The starting design is a 120-residue nanobody set against the PUA domain of tRNA-guanine(15) transglycosylase from Korarchaeum cryptofilum. All structures and binding effects described here are predicted by computation, and none has been measured.

Target: KGRVVVKGLFSDTVARGTTVFVKFVKEADPSIRPKSEVIVVNESDELLATGKAVLSGVEYHQYHPDHPFIIIRRHV

Starting nanobody: QVQLQESGGGLVQAGGSLRLSCAASGSTSSILAYGWYRQAPGKQRELLASIDIRGYTEYADSVKDRFTISRDNAKNTVYLQINSLKPEDTAVYYCNSFVLISRYYGKTYWGQGTQVTVSS

Predicted complex (target, then binder):
Amino acid sequence: KGRVVVKGLFSDTVARGTTVFVKFVKEADPSIRPKSEVIVVNESDELLATGKAVLSGVEYHQYHPDHPFIIIRRHV
Amino acid sequence: QVQLQESGGGLVQAGGSLRLSCAASGSTSSILAYGWYRQAPGKQRELLASIDIRGYTEYADSVKDRFTISRDNAKNTVYLQINSLKPEDTAVYYCNSFVLISRYYGKTYWGQGTQVTVSS
Repeated sequence: KGRVVVKGLFSDTVARGTTVFVKFVKEADPSIRPKSEVIVVNESDELLATGKAVLSGVEYHQYHPDHPFIIIRRHV
Repeated sequence: QVQLQESGGGLVQAGGSLRLSCAASGSTSSILAYGWYRQAPGKQRELLASIDIRGYTEYADSVKDRFTISRDNAKNTVYLQINSLKPEDTAVYYCNSFVLISRYYGKTYWGQGTQVTVSS
């Protein structure tokens, strides 16, 4: 399962179920493909949520920072 | 929608300090975070500091020992205290806000910028 790390700034927001936008992302596994299930963690590798990617892990940074990346399905 | 207005820039001697302000108006209850950026002539805009609705802050390494971001919720205003200024800090300083429009749609709003000029 692919792994997405979000910036500390947005960790609480994501933990509450908010979409992970491109600008929230510190790093993402390049193996992530659209529609794949991902885990979303903070910078300390603590689980925040799981969700479905809408972009690939190699191309997401080419999208506008306000574009959605992960739609959250379950959160802590 | 959100409108942002920066103020507090100006001319200052090296070693000096300024407090920049960013007043937010409009649909401010949907703001998730604010950021302060700067852009010097011929350079790309760089992120300096960010603050979220909980008060969690992040700083660029280049400025974290000299700059402090803070908020006043009652005034819908975000500040950037910029200390120990150097000529290389000369730039236009911008604030922005990231606003959640819907569950799946967010939008960034930018202010007009305020000039900071540091003389040696």

Residues are numbered sequentially along each chain, without an antibody numbering scheme. The nanobody's CDR2 loop gathers around the target's Leu9 and reaches Asp12. CDR3 lies across the target's Thr18, Phe21, Lys23, Phe24 and Asp66 and touches Ile71. Each step makes replacements in the nanobody and is compared with the reference, the best design so far.

## Step 1: Phe98 and Leu100

What does F98L/L100I do?

Prediction: Binding is sharply diminished. In the reference, CDR3's Phe98 packs against target Phe21, Lys23, Phe24 and Asp66, and Leu100 against Thr18 and Phe21. The variant has no reliable pose. Both replacements remain hydrophobic, so shape probably matters here.

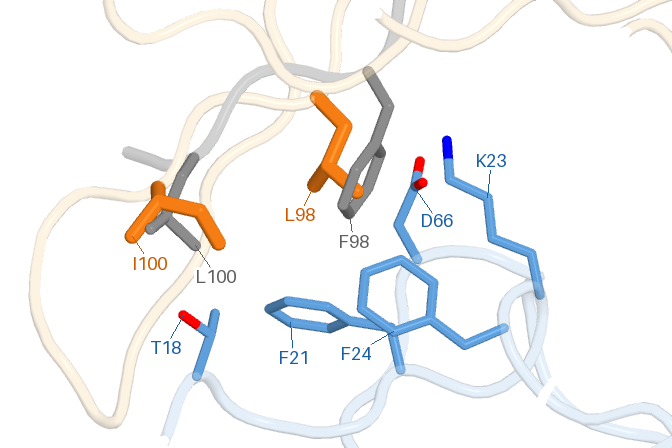
F98L/L100I near target Thr18, Phe21, Lys23, Phe24 and Asp66, with old side chains gray, new ones orange and target residues blue. Here and below, any dashes link polar atoms that lie close in one sampled model; the description keeps to bonds found in a majority of the models.

## Step 2: Arg54 and Gly106

How does R54K/G106R fare?

Prediction: It greatly diminishes binding. CDR2's Arg54 forms a salt bridge with target Asp12, while CDR3's Gly106 grazes Phe21 and Asp66. Lysine keeps the charge, so the long arginine at 106 may be the difficulty, but the variant's placement is too uncertain to tell.

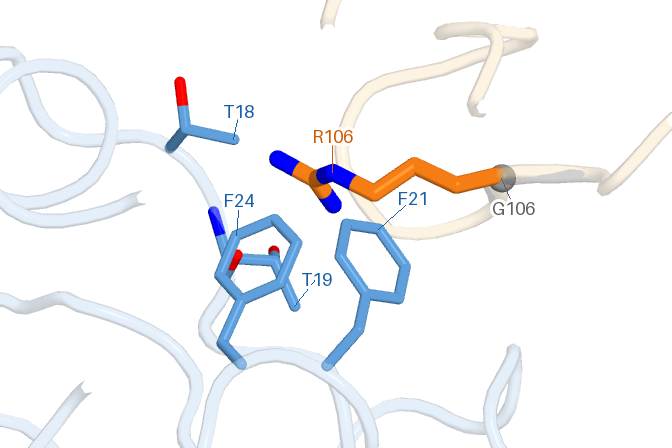
G106R, laid onto the earlier pose, near target Thr18, Thr19, Phe21 and Phe24.

## Step 3: Leu32 and Thr108

What follows from L32N/T108Q?

Prediction: Binding drops steeply. CDR1's Leu32 only brushes target Thr13 and Phe24, but CDR3's Thr108 hydrogen-bonds to Lys23 and Asp66. The longer glutamine may miss that geometry, though no dependable pose emerges to show it.

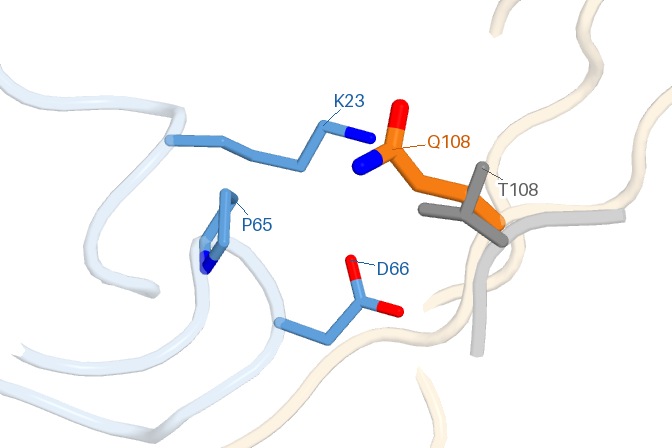
T108Q, laid onto the earlier pose, beside target Lys23, Pro65 and Asp66.

## Step 4: Phe98 and Thr108

What is the effect of F98E/T108Y?

Prediction: The pair severely diminishes binding. The variant cannot be placed with confidence. Glutamate would put a charge where Phe98 meets the target's aromatic rings, close to acidic Asp66, and tyrosine may be too large for Thr108's hydrogen-bonding site.

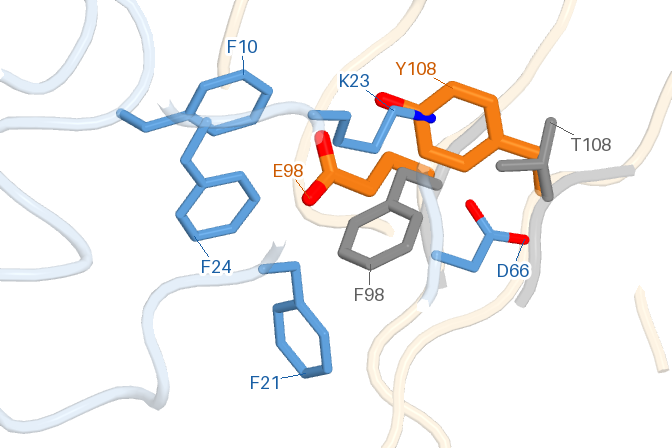
F98E/T108Y, laid onto the earlier pose, with target Phe10, Phe21, Lys23, Phe24 and Asp66.

## Step 5: Tyr105 and Gly106

How does the design respond to Y105V/G106T?

Prediction: Binding is much diminished. Both original CDR3 residues only skim target Phe21, so lost contacts explain little, and the new pose is uncertain. Adjacent β-branched residues might distort the loop.

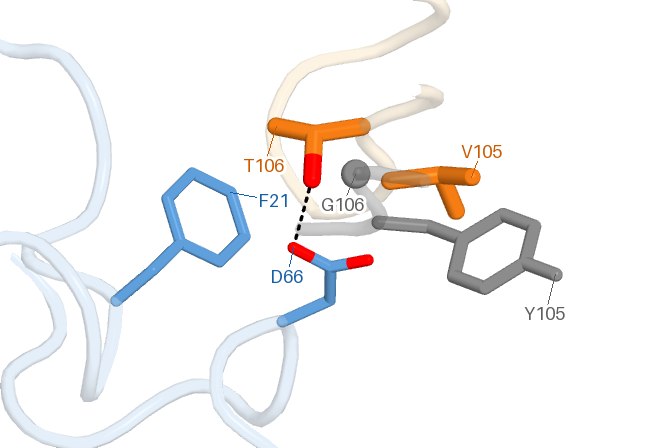
Y105V/G106T near target Phe21 and Asp66.

## Step 6: Ser50 and Thr108

What happens with S50E/T108N?

Prediction: There is a large loss of binding. In CDR2, Glu50 keeps serine's packing on target Leu9 and adds salt bridges to Lys7 and Lys23. Asn108 still bonds to Lys23 but no longer to Asp66, and the nanobody's Glu58 loses its bond to the Leu9 backbone. The new charge pairs apparently fail to compensate.

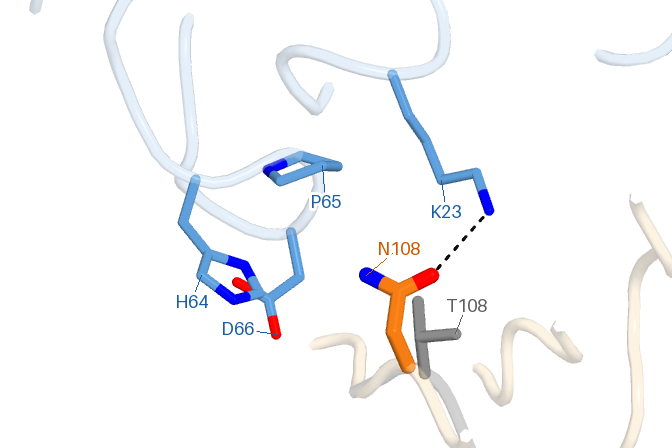
T108N with target Lys23, His64, Pro65 and Asp66.

## Step 7: Ser50 and Arg103

Where does S50D/R103F leave the design?

Prediction: It diminishes binding. Asp50 still packs on target Leu9, while CDR3's Phe103 keeps backbone bonding to Thr19 and adds packing on Gly17. Glu58 again loses its bond to Leu9, and an acid beside that hydrophobic residue may be costly.

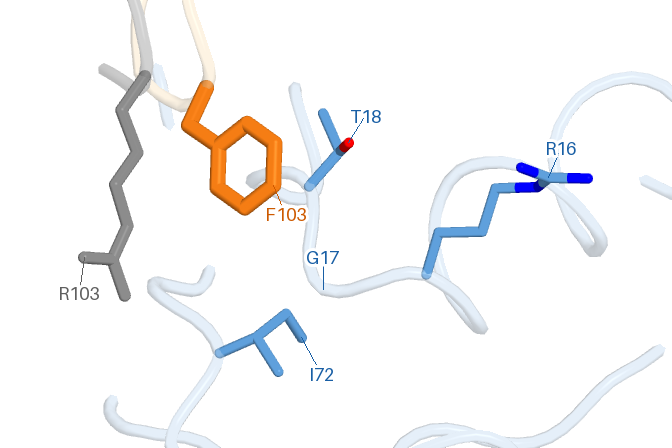
R103F near target Arg16, Gly17, Thr18 and Ile72.

## Step 8: Tyr56 and Glu58

What comes of Y56R/E58Y?

Prediction: Binding is strongly diminished. In CDR2, Arg56 trades tyrosine's packing on target Gly8 and Leu9 for a Gly8 backbone bond and an Asp12 salt bridge. Tyr58 makes no lasting contact, giving up glutamate's bonds to the Gly8 and Leu9 backbone, and Ser50 leaves Leu9 too. Uncovering that leucine is a plausible cause.

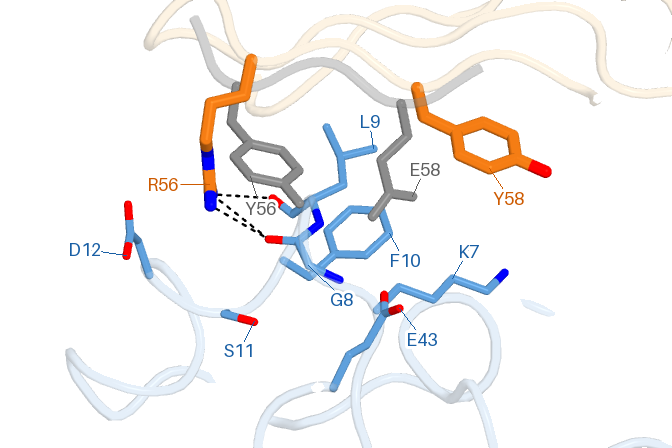
Y56R/E58Y with target Lys7, Gly8, Leu9, Asp12 and Glu43.

## Step 9: Asp52 and Gly106

What does D52Q/G106S bring?

Prediction: It diminishes binding heavily. CDR2's Asp52 packs on target Leu9, and the longer glutamine may fit poorly there. Serine adds a hydroxyl near Phe21. With no trustworthy pose, either could be responsible.

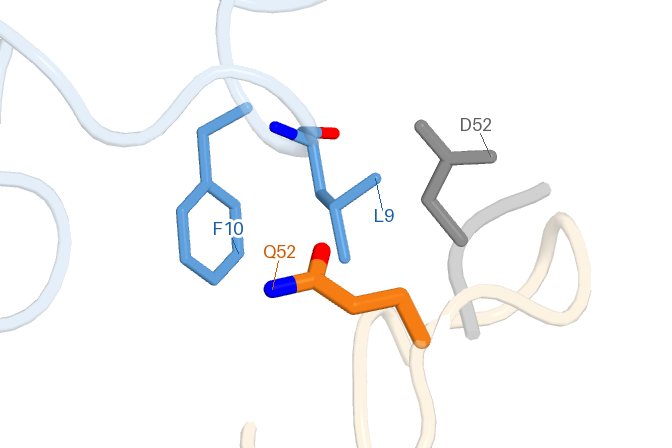
D52Q beside target Leu9 and Phe10.

## Step 10: Ile51 and Glu58

How does I51M/E58K turn out?

Prediction: Binding falls a long way. CDR2's Ile51 hardly meets target Leu9, while Glu58 bonds to the Gly8 and Leu9 backbone but sits near the like-charged Glu43. Lysine would remove that repulsion, yet cannot accept hydrogen bonds as glutamate does. The variant's position is unresolved.

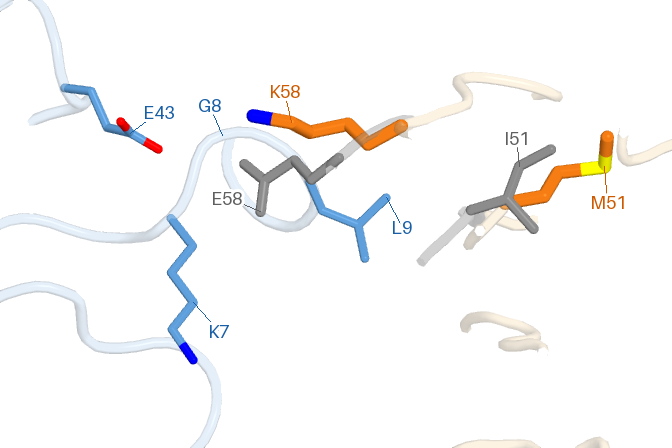
I51M/E58K near target Lys7, Gly8, Leu9 and Glu43.

## Step 11: Ser50 and Leu100

What is the result of S50N/L100D?

Prediction: Binding is diminished. Asn50 retains the contact with target Leu9. Asp100 still touches Phe21 but loses leucine's packing on Thr18, and a carboxylate is probably a poor partner for the aromatic ring. A new bond from the nanobody's Arg103 to the Ile72 backbone does not appear to offset this.

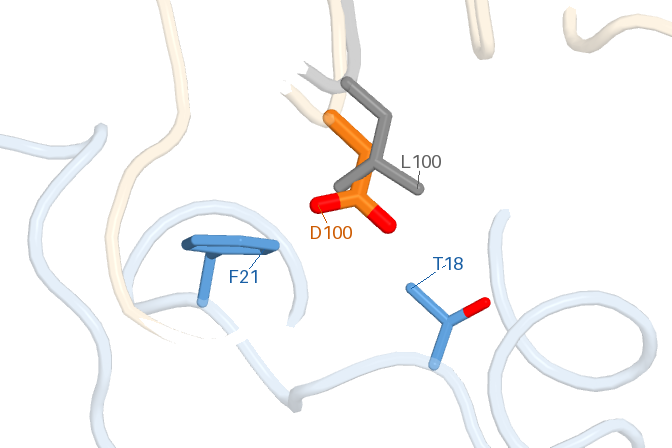
L100D beside target Thr18 and Phe21.

## Step 12: Arg54 and Gly106

What does R54G/G106A do?

Prediction: It boosts binding, and this variant becomes the reference. Gly54 gives up the salt bridge to target Asp12, while Ala106 turns a glancing touch on Phe21 into packing. Arg103 gains contacts with Ile71 and the Ile72 backbone, although the Glu58 bond to Leu9 and the Thr108 bond to Lys23 disappear. The added methyl may fill a small gap, but the benefit could also come from glycine's flexibility.

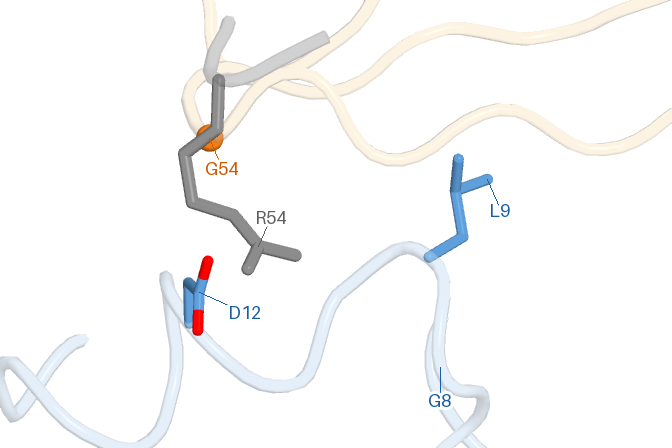
R54G near target Gly8, Leu9 and Asp12.

## Step 13: Leu32 and Tyr104

How does L32H/Y104M compare?

Prediction: Binding is far weaker. In the new reference, Leu32 packs on target Thr13 and CDR3's Tyr104 on Ile71. A more polar residue at 32 and the loss of a flat ring at 104 could each weaken those contacts, but the variant yields no convincing pose.

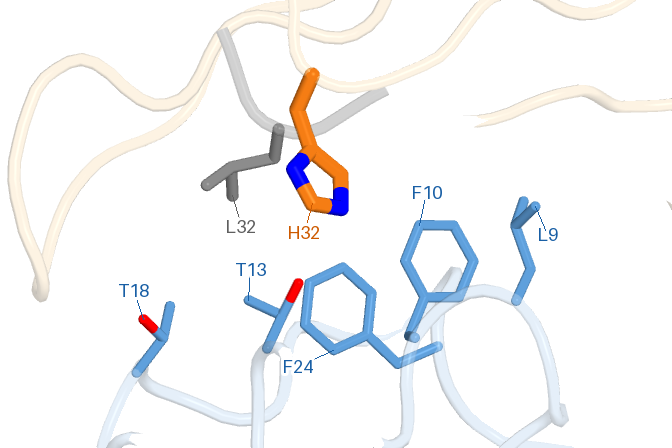
L32H with target Leu9, Phe10, Thr13, Thr18 and Phe24.

## Step 14: Ala106 and Thr108

What follows from A106Y/T108H?

Prediction: The pair drastically diminishes binding. Rings replace the small side chains that pack on target Phe21 and bond to Asp66. Crowding is a reasonable guess, since the complex cannot be modelled confidently.

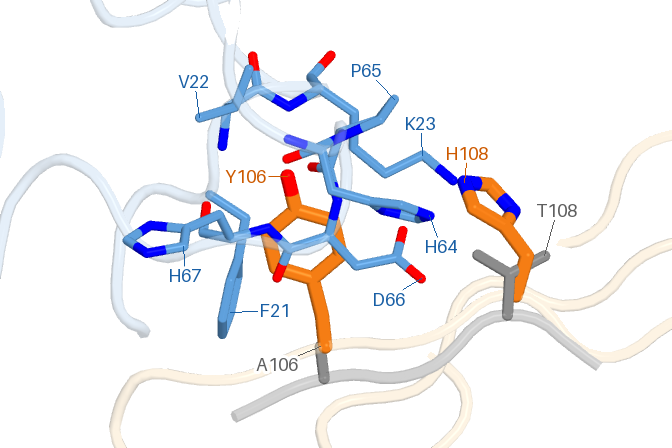
A106Y/T108H, laid onto the earlier pose, near target Phe21, Lys23, Pro65 and Asp66.

## Step 15: Ile51 and Tyr56

What happens with I51F/Y56F?

Prediction: Binding is greatly diminished. Phe51 makes no stable target contact, and Phe56 keeps target Leu9 but loses Gly8. Arg103 also slips off Ile71. These modest changes do not fully explain so large a drop.

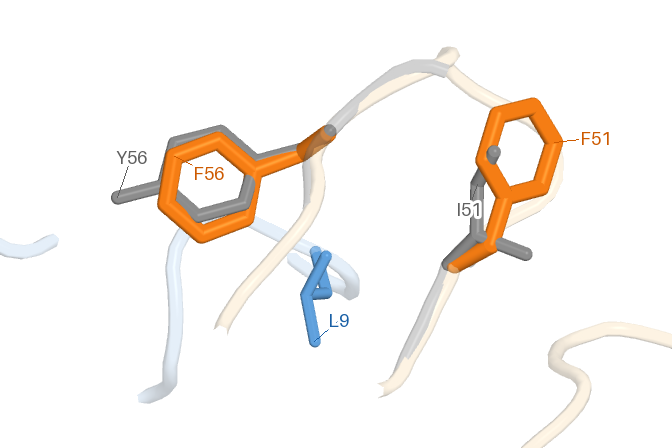
I51F/Y56F beside target Leu9, with the old binder laid onto the new pose.

## Step 16: Asp52 and Tyr105

What is the effect of D52N/Y105R?

Prediction: Binding gets a boost, and both replacements pass into the reference. Asn52 keeps the packing on target Leu9 and adds a bond to its backbone, while CDR1's Ala33 also settles against Leu9. Glu58 leaves Leu9, and Arg103 leaves Ile71 and Ile72. Arg105, like tyrosine, only grazes Phe21. Asparagine seems the likelier contributor, since it can donate a hydrogen bond at aspartate's length, but it is not tested alone.

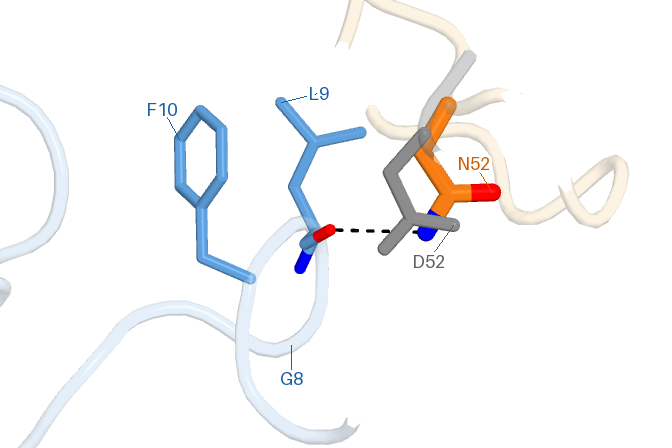
D52N with target Gly8, Leu9 and Phe10.

## Step 17: Ser50 and Ala106

How does S50P/A106L fare?

Prediction: It diminishes binding sharply. Pro50 still packs on target Leu9, and Leu106 spreads over Phe21, Lys23 and Asp66. Phe98, however, loses Phe21 and Phe24 and shifts toward Phe10. The leucine may displace it, though proline could also strain the backbone.

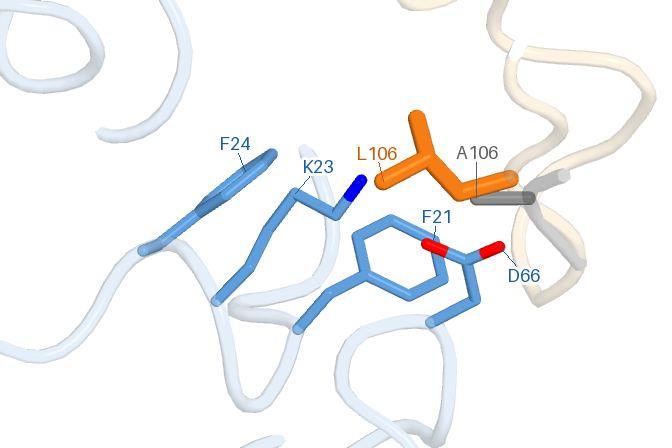
A106L with target Phe21, Lys23, Phe24 and Asp66.

## What the target wants

The best design comes from step 16 and carries D52N/R54G/Y105R/G106A. It is predicted to bind far better than the start, with a confidently modelled interface.

Final nanobody: QVQLQESGGGLVQAGGSLRLSCAASGSTSSILAYGWYRQAPGKQRELLASINIGGYTEYADSVKDRFTISRDNAKNTVYLQINSLKPEDTAVYYCNSFVLISRYRAKTYWGQGTQVTVSS

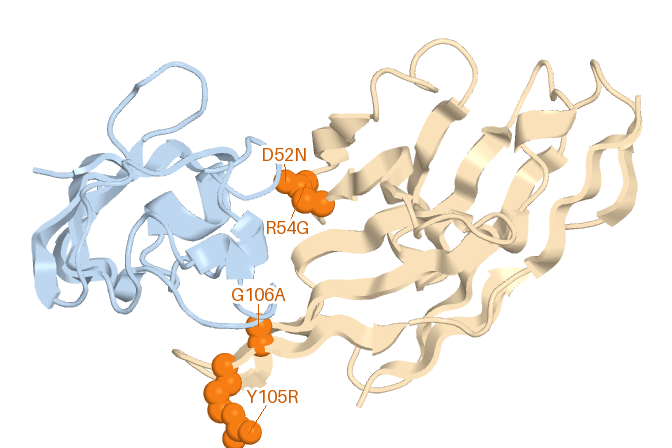
The final complex, with the target pale blue, the binder pale orange and side chains that differ from the start as orange spheres.

Every replacement is tested in a pair, so preferences at single positions are inferences. Around the target's Leu9, the predictions favor close, uncharged packing from the nanobody's Ala33, Ser50 and Tyr56, with Asn52 bonding to the backbone. The salt bridge to Asp12 appears dispensable.

Around the target's Phe21, they favor an aromatic Phe98 that also covers Phe24, a hydrophobic Leu100 and a small, nonpolar Ala106. Thr108 supplies short-range hydrogen bonds to target Asp66, and framework Tyr37 bonds to Lys23. At the edge, the backbone of Arg103 bonds to target Thr19 and Tyr104 rests on Ile71.

The predictions disfavor acids at nanobody positions 50, 98 and 100, bulk at 106, and trading Leu9 packing for salt bridges. Every variant that replaces Ser50 or Thr108 is predicted to bind less well, so both are best kept.